# Varying a nanobody against a DUF3310 protein

The target is a DUF3310 domain-containing protein from Actinomycetota, and the sequence used here may be a single domain of it. The site of interest is mostly helical, with a few residues contributed by loops.

Target sequence: MCQVMGIDMTENEITLTRDAGCPEHYRGDGFITCSRAMKSALAMWPAAMVLCSTMSIWWWCCAFKYMWRCMVKGKTLEYIDKAIDCLYRLRKEIKPCVKSQMKADRIIVGKSVEDR

The binder is a nanobody (VHH) of 120 residues, with three variable loops called CDR1, CDR2 and CDR3. Numbering runs sequentially along each chain and follows no antibody scheme.

Starting nanobody: QVQLQESGGGLVQAGGSLRLSCAASGSDSFFPLMGWYRQAPGKQRELLASILSNGNTAYADSVKDRFTISRDNAKNTVYLQINSLKPEDTAVYYCNSFAFYDPDNPGQYWGQGTQVTVSS

In silico complex, binder last:
Amino acid sequence: MCQVMGIDMTENEITLTRDAGCPEHYRGDGFITCSRAMKSALAMWPAAMVLCSTMSIWWWCCAFKYMWRCMVKGKTLEYIDKAIDCLYRLRKEIKPCVKSQMKADRIIVGKSVEDR
Amino acid sequence: QVQLQESGGGLVQAGGSLRLSCAASGSDSFFPLMGWYRQAPGKQRELLASILSNGNTAYADSVKDRFTISRDNAKNTVYLQINSLKPEDTAVYYCNSFAFYDPDNPGQYWGQGTQVTVSS
């Protein structure tokens, strides 16, 4: 199991430590592992979207995981297909949330371009 | 395998407060999202609050003024402070998390729940 926390806290500095125990297909360069990259990406995730669909976090993470590993240790097409399935499910979860936000933006901003 | 264990429920007078805890154990799994739900008898389970691993939070409108979610990443524990309790807050409160474990065993995990009973 990949360790998520690899930060070494010393006097006003944060240093990433090597995660040698992380499985090869998630290890990356040993410092930016799949889990650490995923944590960074999720830092940008809007709270409103989380409340709208908590399952979207899951499908996004699964797609990210499959894309991260698909070129490592074989089974490339199998993992690409799994990632596509996860992205499809993510889109279904997010679509109502994006539509609701777009309608709110059109009202708040006033004049807006109709979605293509 | 991830296991979630809630605690901190109980019987409390209206206007009172409780602090619920949920500890995640079983592995060094990544928990990108943890949250609290509740279910009153005869009703559907409702999302109350969520917290991301970076500390960002989201609240249902019905509780945003009275409930506060927080987490301690070092302990993989999430908390729900519930204040100004009303009889309609009586429910079983559930912890929920997603765990980043095995591609063939993705999981949304639920605790067994902790009862909160608010008397008038």

All structures and all gains or losses in binding are computational predictions, unconfirmed by measurement. Each variant is built from the best design so far, called the reference, and compared with it. The starting nanobody is the first reference. It cannot be placed reliably on the target, so its residues have no assignable contacts.

## A58I

This change replaces the methyl group of Ala58, in CDR2, with a larger, branched side chain. Predicted affinity falls. The variant has no dependable binding position either, so contacts cannot explain the loss, and Ala58 stays.

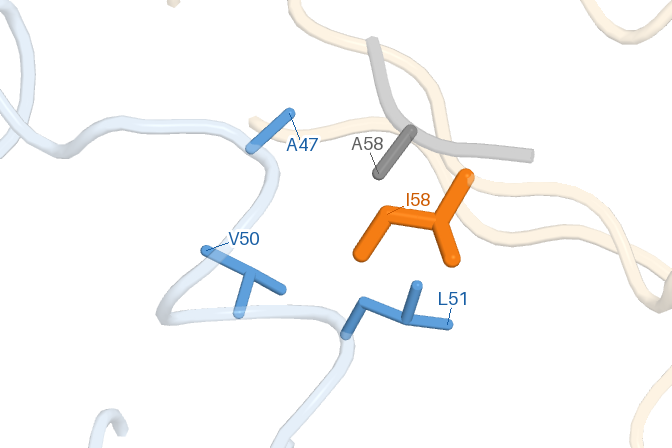
A58I near target Ala47, Val50 and Leu51, with the old side chain gray, the new one orange and target residues blue, as in all the close-ups. Only one of the repeated predictions is pictured each time, with dashes for its possible hydrogen bonds; some don't hold up in repeat predictions, and the text doesn't count them.

## P32V

Pro32 lies in CDR1, where its ring restricts the backbone. Valine removes that restriction while keeping a compact nonpolar side chain. Predicted binding is essentially unchanged. The nanobody's placement remains uncertain, and the reference is kept.

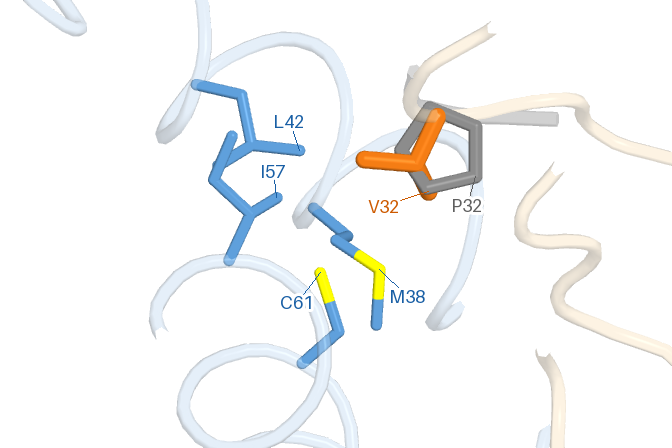
P32V beside target Met38, Leu42, Ile57 and Cys61.

## P32A

The same CDR1 proline now becomes the smaller alanine. The change is computed to be about neutral, and no reliable complex emerges. In this background, neither replacement for the ring is enough to settle the nanobody on the target.

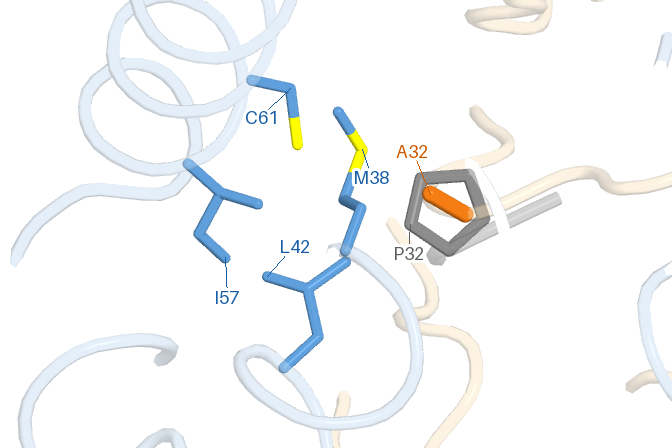
P32A with target Met38, Leu42, Ile57 and Cys61.

## S29G

Replacing Ser29 with glycine strips a small polar side chain from CDR1 and frees the backbone. The change is computed to be unfavorable and is dropped. A more flexible loop can be costlier to order on binding, but without a trustworthy complex that is only a guess.

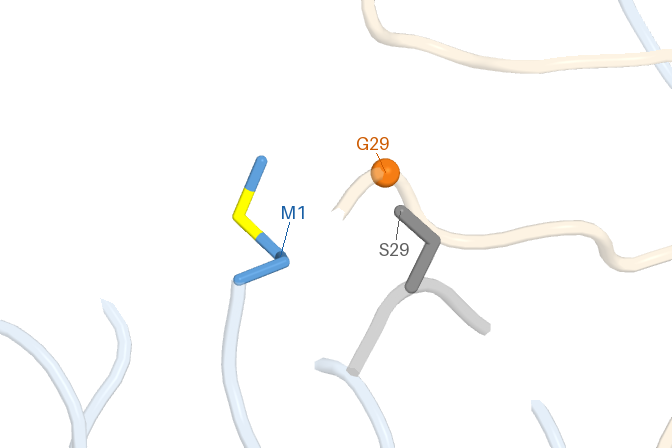
S29G near target Met1.

## F98A

Here Phe98, near the start of CDR3, loses its aromatic ring. Predicted binding is reduced, and phenylalanine is retained. The ring may offer useful nonpolar surface or support the loop, though neither design is placed well enough to tell.

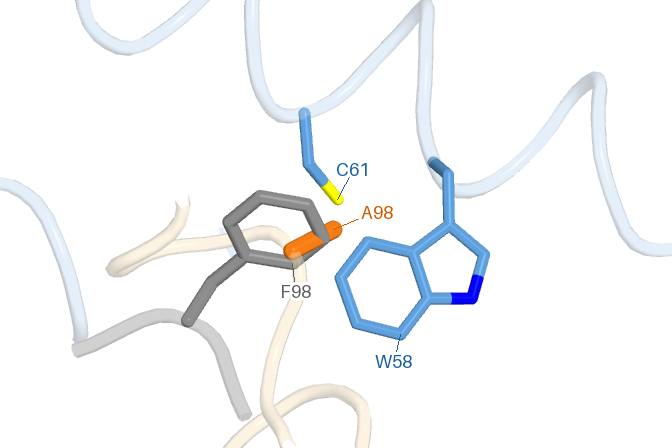
F98A near target Trp58 and Cys61, with the reference overlaid on the variant.

## A99M

The neighboring CDR3 residue, Ala99, is lengthened to methionine. Predicted affinity drops, so the change is set aside. With the binding position still unresolved, there are no contacts to account for the result.

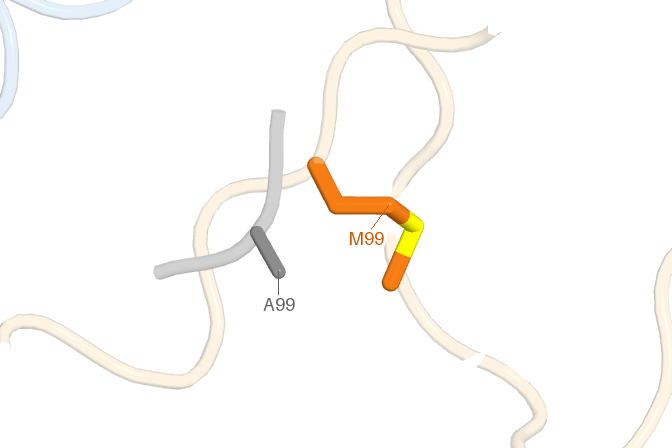
A99M, with no target residue close enough to be drawn.

## P106M

Further along CDR3, Pro106 has no assignable partner in the reference. Methionine replaces its rigid ring with a long, flexible, nonpolar side chain.

The modelled interface improves greatly, and the nanobody now takes up a well-defined position. Met106 rests against target Trp58, Cys61, Cys62 and Lys65. Methionine can mold itself to an uneven surface of aromatic and sulfur-containing groups, so it probably anchors the loop here. Removing the proline may also let CDR3 take a more suitable shape. This variant becomes the reference.

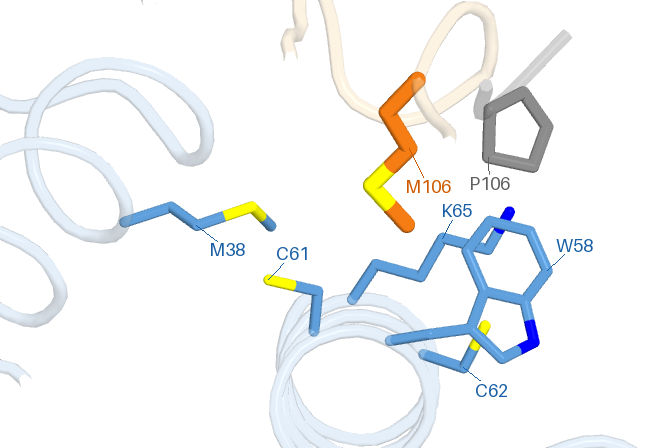
P106M among target Met38, Trp58, Cys61, Cys62 and Lys65, with the earlier binder overlaid on the variant.

## A58L + N105F

Both changes add hydrophobic bulk. In the reference, Ala58 of CDR2 sits against target Ala47 and Leu51, while Asn105 of CDR3 only grazes target Met1.

Predicted affinity falls sharply. Leu58 keeps both partners and adds target Val50, but Phe105 finds no lasting contact, and the whole nanobody shifts. Binder Leu47 loses target Val50 and Leu51, and binder Ser50 loses Val50. Meanwhile, binder Leu33 and Leu52 pick up target Thr54 and Val50, respectively. The larger residue at 58 may push its neighbors off the surface, although the two changes cannot be separated. Neither is kept.

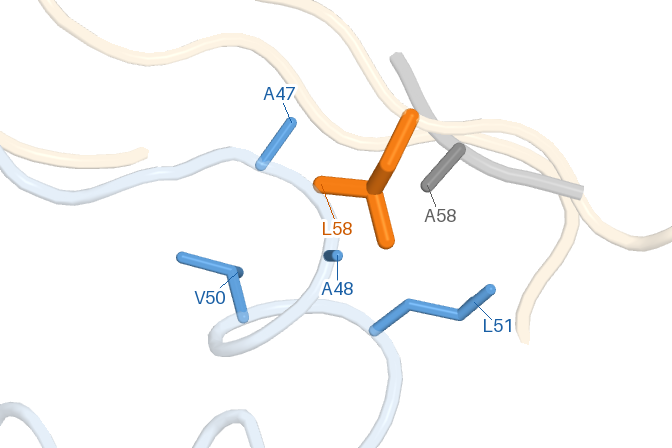
A58L beside target Ala47, Ala48, Val50 and Leu51.

## P103D + M106F

This variant puts a negative charge and an aromatic ring into CDR3. Pro103 contacts target Tyr26, Cys34 and Lys65, and its backbone forms a hydrogen bond with that lysine. Met106 lies against target Trp58, Cys61, Cys62 and Lys65.

The modelled interface deteriorates severely, and the nanobody can no longer be placed with confidence. Aspartate may be poorly suited to a spot that held a nonpolar ring, and rigid phenylalanine may not fit where methionine could bend. Either or both could be responsible, and the reference stands.

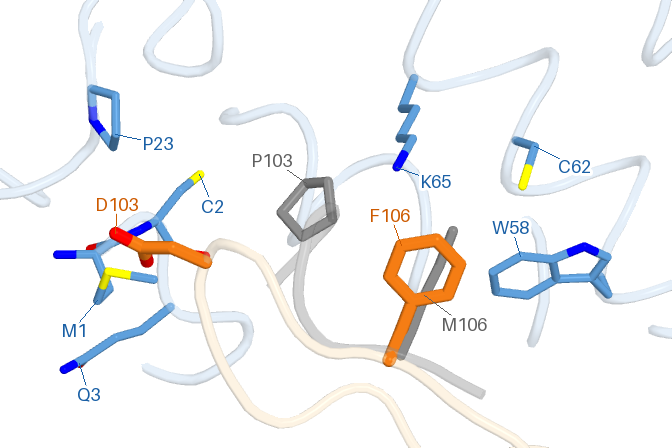
P103D + M106F laid onto the reference's position, with target residues including Cys2, Pro23, Trp58, Cys62 and Lys65.

## P32L + D102M

In the reference, Pro32 of CDR1 touches target Leu42, and Asp102 of CDR3 touches target Cys2. Both become larger nonpolar residues.

The pair is computed to be strongly unfavorable and is discarded. Leu32 still meets target Leu42, while Met102 contacts target Pro23 instead of Cys2. Elsewhere, binder Leu47 and Ser50 lose target Val50, and binder Leu52 trades target Ala47 for Val50. Binder Asn54 gains packing with target Ala43, as does binder Phe98 with target Thr54. The added bulk seems to disturb the fit well beyond the changed positions, but neither change can be singled out.

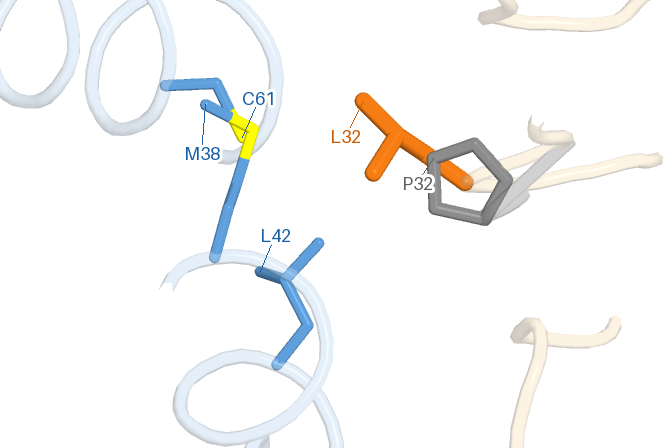
P32L near target Met38, Leu42 and Cys61, with the reference overlaid on the variant.

## Q108F

Gln108, toward the end of CDR3, makes a hydrogen bond to the backbone of target Thr54. Phenylalanine puts an aromatic ring in place of its amide.

Predicted affinity rises. Phe108 settles against target Met55 and Ile57, while binder Asp102 loses its contact with target Cys2. A hydrogen bond near solvent often contributes little, because water can supply an equivalent one. Covering two hydrophobic side chains is plausibly worth more. The reference now carries P106M + Q108F.

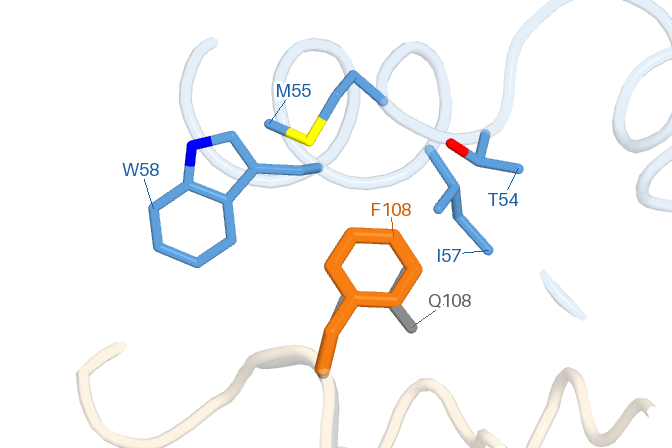
Q108F with target Thr54, Met55, Ile57 and Trp58.

## P103I

In this reference, Pro103 nestles among target Tyr26, Cys34, Met38 and Lys65 and keeps its backbone hydrogen bond to Lys65. Isoleucine is also nonpolar, but it is larger and frees a backbone NH.

Predicted binding stays about level. Ile103 retains all four packing partners, and its backbone now bonds to target Cys2 and Ser35 instead of Lys65. Binder Tyr101 gains a backbone hydrogen bond with target Val4, and binder Asp102 and Met106 gain contacts with target Cys2 and Met38, respectively. However, binder Asp104 loses its packing against target Tyr26 and its salt bridge to Lys65. The gains and losses appear to cancel, and Pro103 stays.

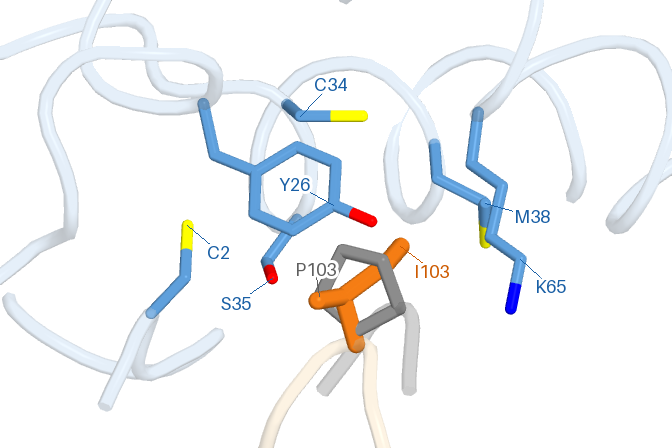
P103I among target Cys2, Tyr26, Cys34, Ser35, Met38 and Lys65.

## N54V

Asn54, in CDR2, forms a hydrogen bond with the backbone of target Ala43. Valine is similar in size but has no polar side-chain group.

The modelled interface neither improves nor deteriorates appreciably. Val54 leans against the same alanine, which suggests that the hydrogen bond is dispensable or that a small nonpolar contact makes up for it. The change is not adopted.

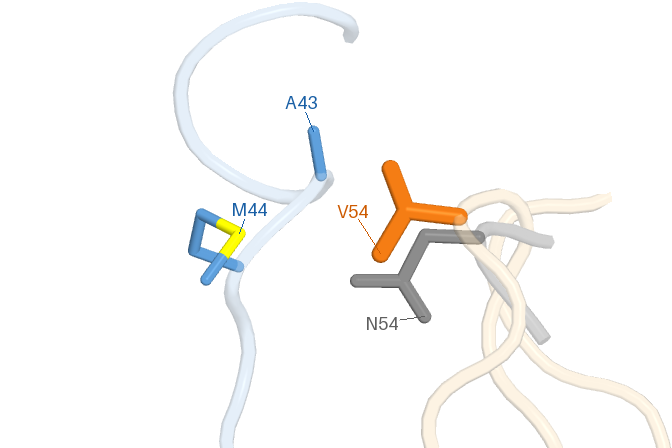
N54V next to target Ala43 and Met44.

## P32V + N54S

Valine returns at position 32, where proline contacts target Leu42. Alongside it, serine shortens Asn54, the residue bonded to the backbone of target Ala43.

Predicted binding is improved. Val32 keeps the contact with Leu42, while Ser54 only brushes Ala43, so the contacts offer no clear explanation. Valine may let CDR1 sit more comfortably, or serine may relieve crowding in CDR2. P32V alone was neutral, but that was before the nanobody had a defined position, so it does not show which change matters now. Both join P106M + Q108F in the reference.

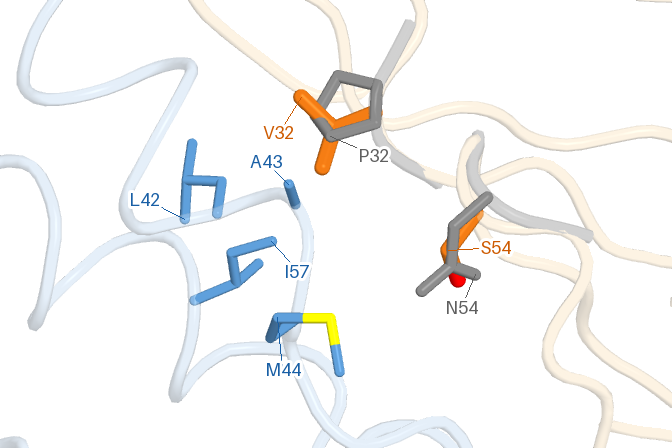
P32V + N54S with target Leu42, Ala43, Met44 and Ile57.

## V32Q

Val32, which rests on target Leu42, is exchanged for the longer, polar glutamine.

The change is computed to make little difference. Gln32 still touches Leu42 and adds a hydrogen bond to its backbone. At the same time, binder Phe100 loses target Ser35, and binder Pro103 loses target Met38. The new bond may be offset by looser CDR3 packing, and valine is retained.

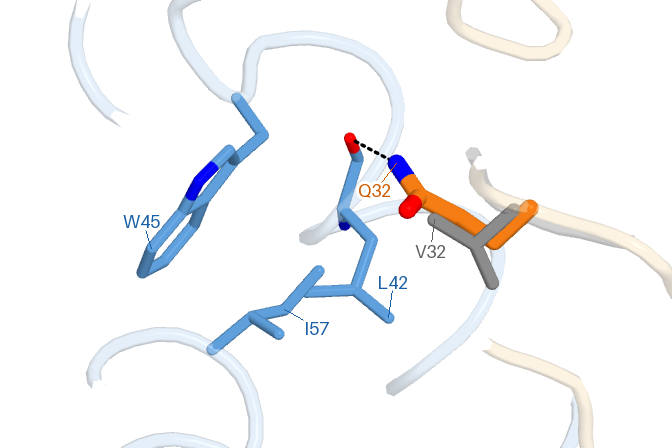
V32Q near target Leu42, Trp45 and Ile57.

## A58F

This variant places an aromatic ring at position 58, where alanine contacts target Ala47 and Leu51.

The modelled interface deteriorates. Despite its size, Phe58 touches only Leu51 and loses Ala47. Isoleucine, leucine (in a pair) and phenylalanine have all accompanied losses here, which suggests that this part of CDR2 lies too close to the target to benefit from a large side chain. Ala58 remains.

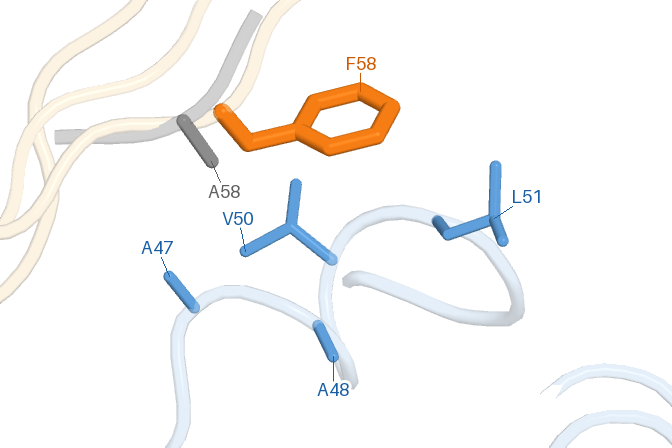
A58F beside target Ala47, Ala48, Val50 and Leu51.

## F30L + L33V

Two hydrophobic CDR1 residues are trimmed together. Phe30 lies against target Lys39, and Leu33 reaches target Val50 and Ile57.

Predicted affinity is roughly unchanged. Leu30 keeps Lys39 and adds target Val4, while the shorter Val33 keeps Val50 but loses Ile57. Binder Leu52 gains target Pro46, and binder Pro103 gains target Ser35. These small exchanges seem to balance, though the pairing could hide opposing effects. The reference is kept.

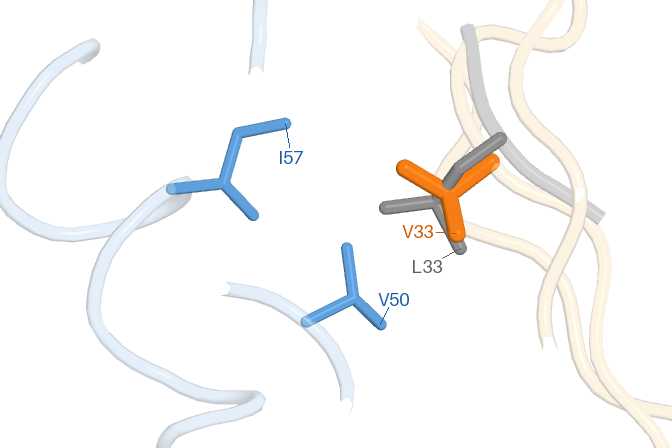
L33V with target Val50 and Ile57.

## The resulting design

The best design carries P32V + N54S + P106M + Q108F. Its predicted binding is far better than that of the starting nanobody, and its interface is modelled with confidence.

Final nanobody: QVQLQESGGGLVQAGGSLRLSCAASGSDSFFVLMGWYRQAPGKQRELLASILSSGNTAYADSVKDRFTISRDNAKNTVYLQINSLKPEDTAVYYCNSFAFYDPDNMGFYWGQGTQVTVSS

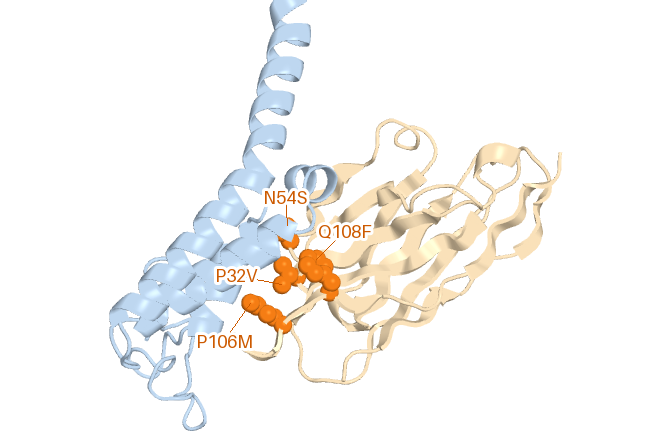
The whole final complex, with the target pale blue, the binder pale orange and the side chains that differ from the start as orange spheres.

## What this target wants from a binder

The predictions favor a hydrophobic CDR3 spread across the target's helices. The clearest single gains come from flexible methionine at 106, against target Trp58, Cys61 and Cys62, and aromatic phenylalanine at 108, against target Met55 and Ile57. Binder Phe98 covers target Ile57, Trp58 and Cys61, and its ring appears worth keeping. Binder Phe100, never varied, spans target Ser35, Met38, Lys39 and Leu42.

Near target Tyr26, the models favor nonpolar packing next to a negative charge. Proline or isoleucine suits binder position 103. Binder Asp104, also never varied, forms a hydrogen bond with Tyr26 and salt bridges with target Lys65 and Arg69.

CDR1 appears more tolerant, accepting valine or glutamine at 32 and somewhat smaller nonpolar residues at 30 and 33. Valine at 32 is favored together with serine at 54, where a hydrogen bond to target Ala43 seems unnecessary. Binder Leu47 in the framework and Ser50, Leu52 and Ala58 in CDR2 cover the patch formed by target Trp45, Ala47, Val50 and Leu51, and position 58 is best left small.

The predictions argue against bulk at 58, against the pairs P103D + M106F and P32L + D102M and, on evidence from the starting design alone, against S29G and A99M. Added hydrophobic surface is favored where it meets nonpolar target residues without displacing the contacts around it.